The site on this superoxide dismutase poses a mixed chemical problem. Its β-strands expose leucine and valine side chains that invite a nonpolar partner, but beside them lie acidic residues and an arginine, with loops along the rim. A binder has to cover the greasy surface while accommodating both signs of charge.

The target sequence is: MKLSNQVLRSASALFLCALVASGNVFAGGHAKVKSTIKGSEGQDHGIVEFYGVPGGVLMDAQLKGLPPGEHAFHIHANGSCAPDFKAAGGHFNPKGVEHGLGVGKHAGTNPNIHVPANGSLRIEILNTKVSLNSGGDSDILNKSIILHAKGDDYTSQPSGAAGPRIACGVIEG

The starting design, a 73-residue minibinder, is: MSPKEEVKDALKKLGITPESLYEQYLPDAGIYFILRFKSEEDLERFIDYIRKYNGDFEVVWYKERRVILKYIK

In silico complex, binder last:
Amino acid sequence: MKLSNQVLRSASALFLCALVASGNVFAGGHAKVKSTIKGSEGQDHGIVEFYGVPGGVLMDAQLKGLPPGEHAFHIHANGSCAPDFKAAGGHFNPKGVEHGLGVGKHAGTNPNIHVPANGSLRIEILNTKVSLNSGGDSDILNKSIILHAKGDDYTSQPSGAAGPRIACGVIEG
Amino acid sequence: MSPKEEVKDALKKLGITPESLYEQYLPDAGIYFILRFKSEEDLERFIDYIRKYNGDFEVVWYKERRVILKYIK
């Protein structure tokens, strides 16, 4: 078992080393893309860390100081939170479709998050409609994260009746 | 046994308590499990187990004590 694991790790590492040995890809020691989440008055609400994975992007949300309850957790089209969260623009929607969750709906729609009574939440969310550092239409680098005051109902246009934007962060690499 | 019960059963058989286990249904992609482990060793042991009994799951991605499984049955 340890020997087979070591062989698999060595083979996997060798494969990755072959790719990495081809140039400047080695500069990725602190390669995580992240978004620092702030309230409208600059309150620190934590971070979201992003990982490009096969078929999507994994978001590791480490949030704090939020009102308890259900909140819409969206990717927005513009990488700007200032001067107000309106600068983030509408939902990330490269295919020009209607709002919702699932097939044929906004790529920027994630499932709602549920903040416990203490205001802190660690959650990992996969979005299979977006990509990271791809350079294509689904690439969310330099877009933004918006948390809304209420949950997304997944049907109301254009924003799921989620209410005001209460926190924002630019997705930075 | 539900896909989540299968994942929990594998963890129990290995004596592994992960830091987190999330089940996520994606209407356009299916059922996924996202696990974060306390150690790289626990991750490796879990992946090896799943791969030996992988009729129901695909190991989609793993890095830094995390794995993503896709239910494929």

All structures and binding outcomes here are computed, not measured in an assay.

At the start, the binder presents its own sheet to the target. Binder W61, I68 and I34 cover the patch around target V53 and L58, while binder Q24, L26 and Y32 gather around target L126. Binder R36 and R66 face the charged cluster of target D60, R122 and E124, and the loop carrying binder P27 and D28 meets target G102 and V103.

## Trial 1: K12S

Predicted affinity after K12S stands about level with that of the starting design, which remains the running best. This position is on the binder's first helix, where neither lysine nor serine keeps a lasting contact with the target. The binder settles somewhat differently, to no evident benefit.

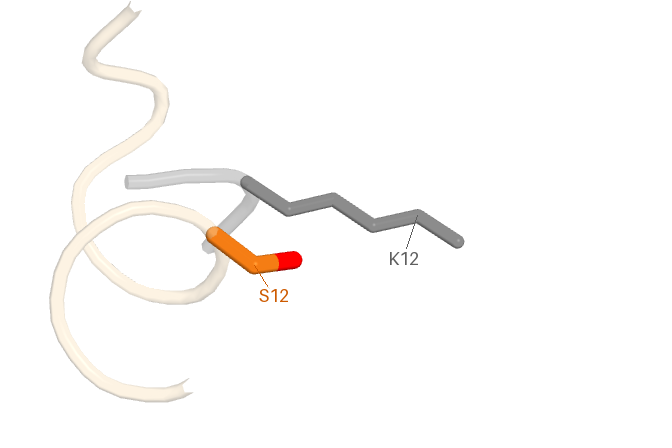
The K12S change, with the old side chain in gray and the new in orange; target residues, blue in the close-ups, are too distant to appear here. Here and below, any dashes link polar atoms that lie close in one sampled model; the description keeps to bonds found in a majority of the models.

## Trial 2: Y32F

For the Y32F variant, binding to the target probably improves, and it becomes the running best. Either ring, projecting from the binder's second strand, rests on target L126. Removing the hydroxyl plausibly suits that nonpolar neighbor. The binder also repositions and its D28 gains a salt bridge to target K129, so the benefit need not be purely local.

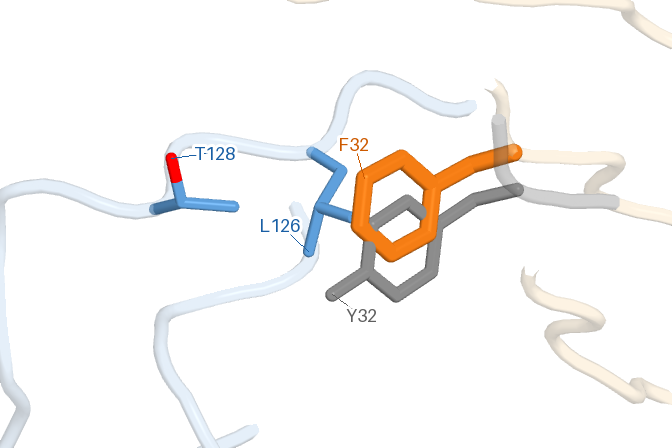
Y32F beside target L126 and T128.

## Trial 3: D28W

With D28W, the modelled association seems to deteriorate sharply, and the change is dropped. The loop aspartate lies against target G102 and V103 and pairs with K129. Tryptophan gives up that charge pair but spreads over target L101, G102, V103 and K129 and hydrogen-bonds to T128. Meanwhile binder L26 loses target L126, and binder P27 loses G102. The large ring apparently makes its contacts at its neighbors' expense.

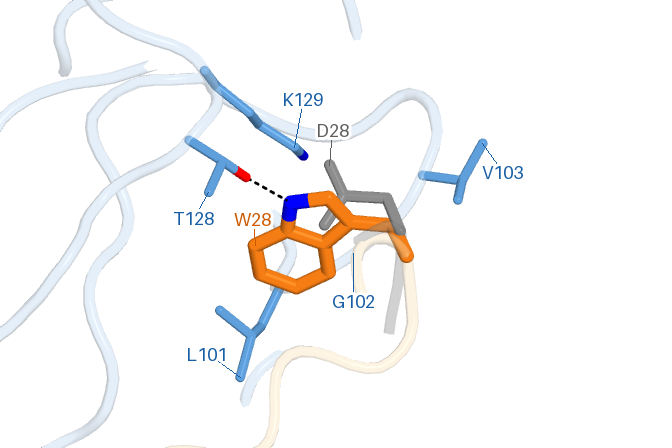
D28W among target L101, G102, V103, T128 and K129.

## Trial 4: L26F

L26F, within the binder's first strand, is predicted to strongly disfavor binding, so leucine stays. Both side chains sit against target L126 and T128, but the surroundings loosen: binder D28 leaves target G102, binder A29 leaves T128, and binder R66 loses its hydrogen bond to target Y51. The larger, rigid ring may keep the surfaces from seating closely.

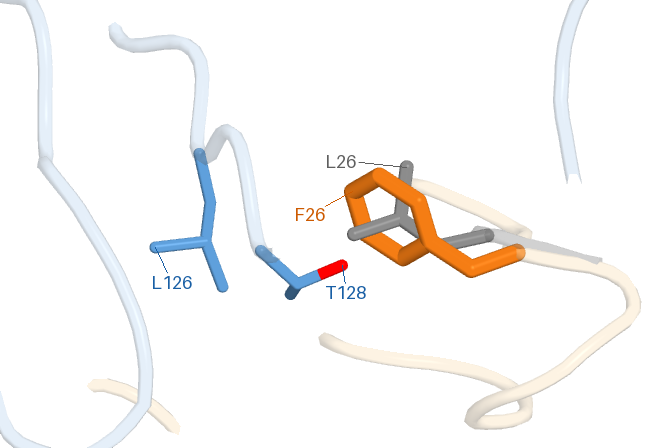
L26F next to target L126 and T128.

## Trial 5: Q24F

Q24F likely disfavors complex formation by a wide margin and is not kept. This first-strand glutamine touches target P111 and L126 and hydrogen-bonds to the L126 backbone. With phenylalanine, no reliable bound arrangement emerges, so there are no new contacts to interpret. A reasonable suspicion is that the hydrogen bond matters, since a phenyl ring cannot supply it.

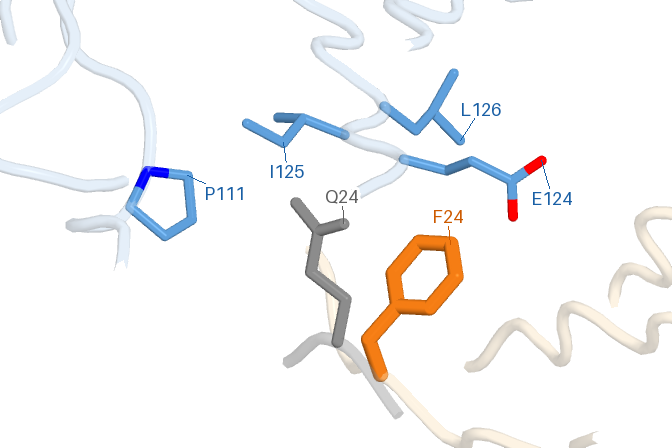
Q24F with target P111, E124, I125 and L126.

## Trial 6: T17N

The thing to know about T17N is that it leaves the predicted interaction essentially alone. Neither threonine nor asparagine engages the target steadily from this binder loop, so exchanging one small polar group for another has little to act on. The running best keeps T17.

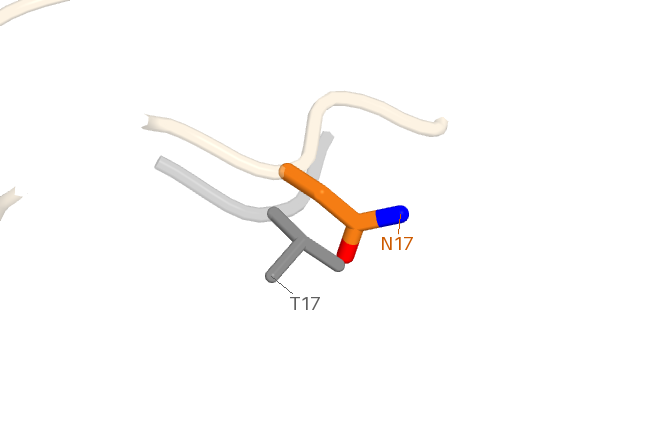
T17N, with no target residue near enough to be shown.

## Trial 7: E64D

Computed affinity after E64D is roughly level with that of the running best, which retains glutamate. From its binder loop, E64 forms a salt bridge with target K32. Aspartate, a methylene shorter, has no steady partner, and the hydrogen bond from binder R66 to target Y51 also goes. Neither interaction seems to contribute much here, perhaps because water competes well for these groups.

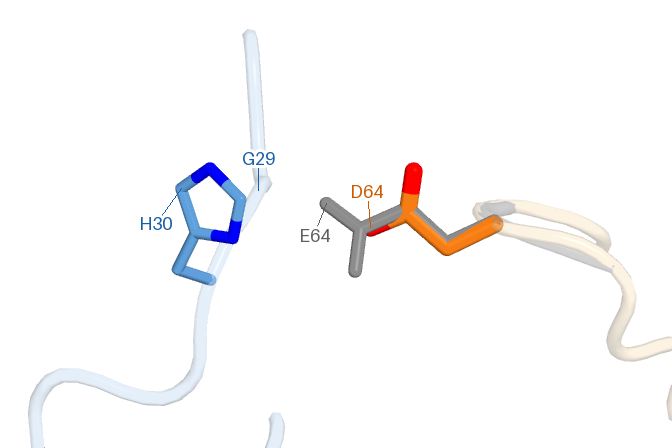
E64D near target G29 and H30, with the old binder superimposed on the new pose.

## Trial 8: V60A

For the V60A variant, binding probably deteriorates, and valine is retained. Both residues only graze target P54 from the binder's third strand, so the direct contacts do not explain the loss. The binder does move, and its R66 loses the hydrogen bond to target Y51. Valine favors β-structure more than alanine does and may help support neighboring binder W61.

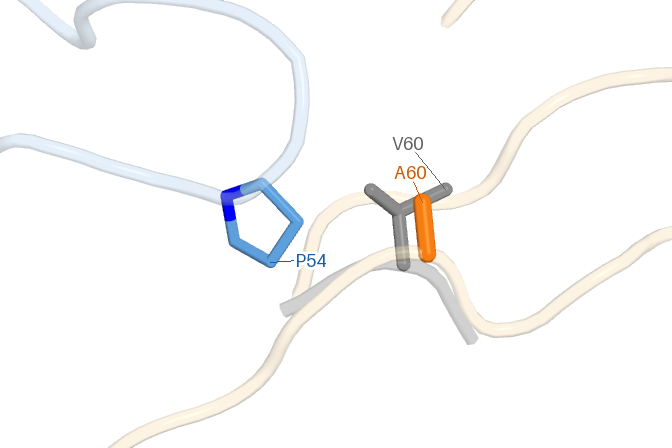
V60A beside target P54.

## Trial 9: R36Y

With R36Y, the predicted association falls off steeply, and the running best is unchanged. The second-strand arginine lies against target R122, despite their like charges, and forms a salt bridge with target E124. Tyrosine merely brushes E124. The binder reseats, its R66 leaving target Y51 and leaning onto E124. Loss of the charge pair is the likeliest cause.

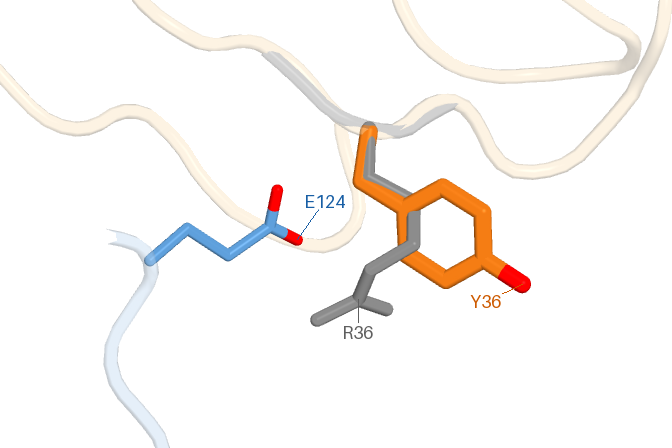
R36Y near target E124, with the old binder overlaid on the new pose.

## Trial 10: R36W

R36W, at the same interface position, heavily disfavors binding in the prediction, so arginine stays. Tryptophan preserves the contact with target R122 and removes the repulsion, but has no salt bridge to target E124. Pairing with that carboxylate appears to be worth more than relief from the neighboring positive charge.

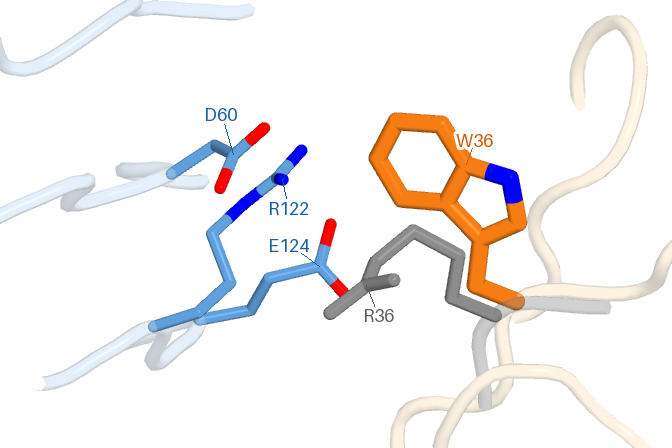
R36W with target D60, R122 and E124.

## Trial 11: R66K

R66K likely favors complex formation greatly, and it joins Y32F in the running best. On the binder's fourth strand, arginine bridges to target D60 and E124 while touching and hydrogen-bonding to Y51. Lysine fits against D60 and E124 but forms a salt bridge only with D60, and it remains near target R122.

Around it, binder E64 takes over the packing and hydrogen bonding at target Y51, and binder R36 closes onto E124. The slimmer side chain may let this crowded polar cluster fit together better. The gain comes even though binder D28 loses its salt bridge to target K129.

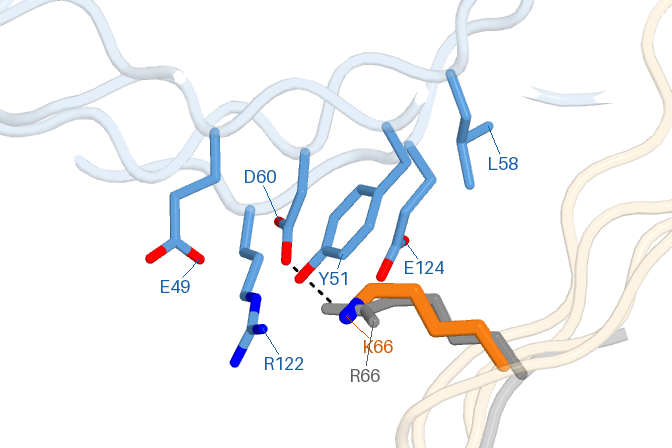
R66K among target E49, Y51, L58, D60, R122 and E124.

## Trial 12: R36K

The point about R36K is that it severely weakens the modelled interaction, and it is discarded. Lysine still sits near the positive charge of target R122 but loses arginine's packing and salt bridge with E124. The binder moves, parting its E64 from target Y51, and a restored pairing of binder D28 with target K129 does not compensate. Charge alone seems insufficient: tyrosine, tryptophan and lysine all lose the bridge to E124, which probably needs arginine's reach and broad guanidinium group.

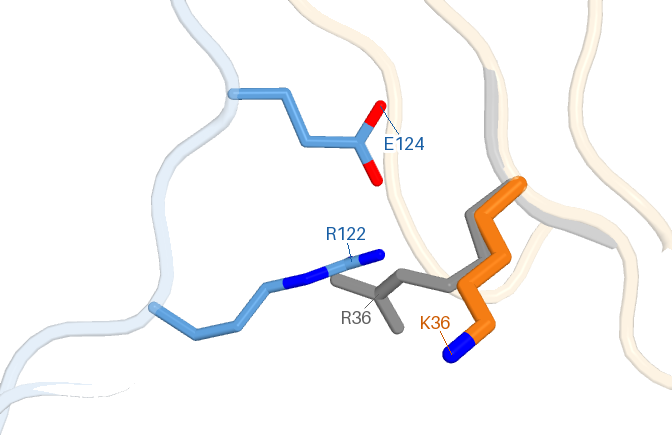
R36K near target R122 and E124, with the old binder superimposed on the new pose.

## Trial 13: Q24M

Expected affinity after Q24M stands far below that of the running best, so glutamine remains. Methionine is similar in size and lies against target P111, I125 and L126, yet lacks glutamine's hydrogen bond to the L126 backbone. Binder R36 and E64 also lose packing against target E124 and Y51, respectively. Taken with Q24F, this suggests that nonpolar contact cannot substitute for the amide.

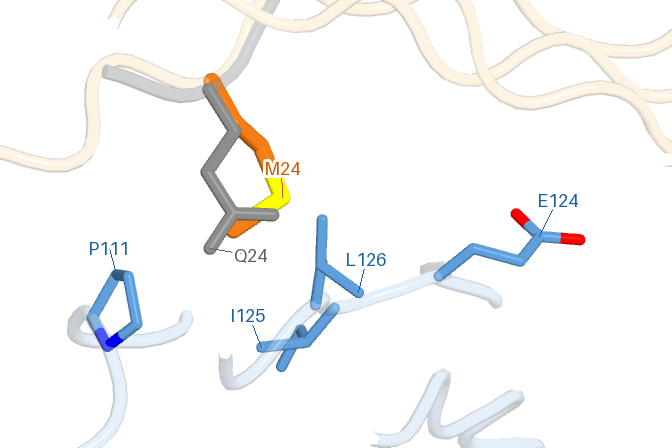
Q24M with target P111, E124, I125 and L126.

## Trial 14: F32M

For the F32M variant, binding is predicted to decline, and phenylalanine is kept. Methionine still reaches target L126, but binder L26 and A29 come away from target T128, and binder D28 from V103. A rigid ring may brace this part of the interface better than a flexible chain does.

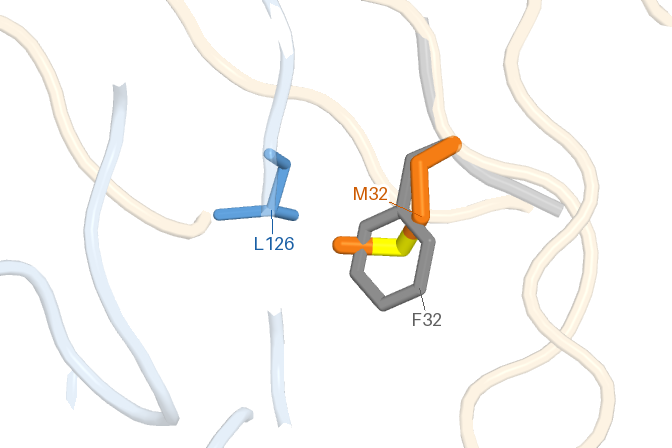
F32M beside target L126, with the old binder overlaid on the new pose.

## Trial 15: D28G

With D28G, the computed association seems to improve, and the change is carried forward. Aspartate rests on target V103, whereas glycine hardly meets it. The gains are nearby: binder P27 now contacts target L101 and makes a main-chain hydrogen bond with V103, and binder F32 reaches target T128 as binder A29 leaves it. Glycine's small size and conformational freedom probably let the loops approach more closely, consistent with the poor showing of tryptophan here.

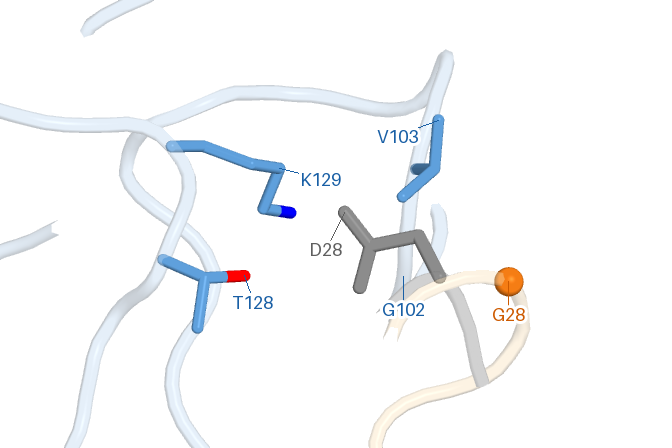
D28G with target G102, V103, T128 and K129.

## The final design and what this target wants

The best design overall is D28G/Y32F/R66K. It is predicted to bind far better than the start, with a confidently modelled interface.

Its sequence is: MSPKEEVKDALKKLGITPESLYEQYLPGAGIFFILRFKSEEDLERFIDYIRKYNGDFEVVWYKERKVILKYIK

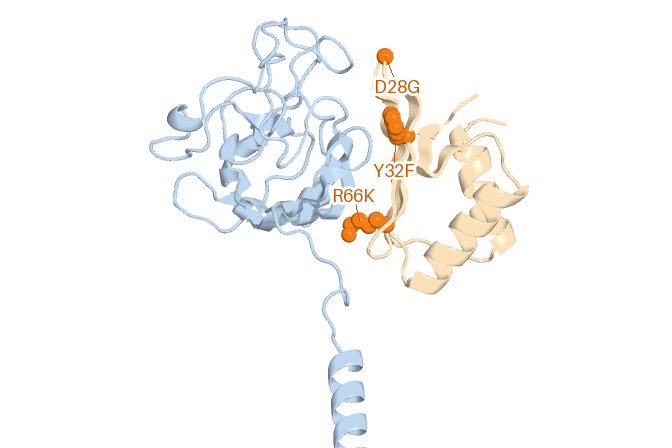
The whole final complex, with the target in pale blue, the binder in pale orange and the side chains that differ from the start as orange spheres.

The predictions favor a nonpolar sheet face with precisely placed polar groups. Binder W61, I68 and I34 cover the region around target V53 and L58, and binder Y22 lies on target I123, though these positions are never varied. At target L126, the preference is for glutamine at binder position 24 to bond with the backbone, and for phenylalanine over tyrosine or methionine at 32.

At the charged cluster, the favored cation depends on position: arginine at binder 36 for target E124, and lysine at binder 66 for target D60. Opposite the target loop from L101 to V103, glycine at binder 28 is favored, apparently because it lets binder P27 make the contact.

The predictions argue against bulky aromatics at binder 26 and 28, nonpolar replacements at 24, giving up arginine at 36 and trimming valine to alanine at 60. The changes tried at binder 12, 17 and 64 make little difference. A side chain that touches more of this target is not necessarily favored, especially when its neighbors lose their own contacts.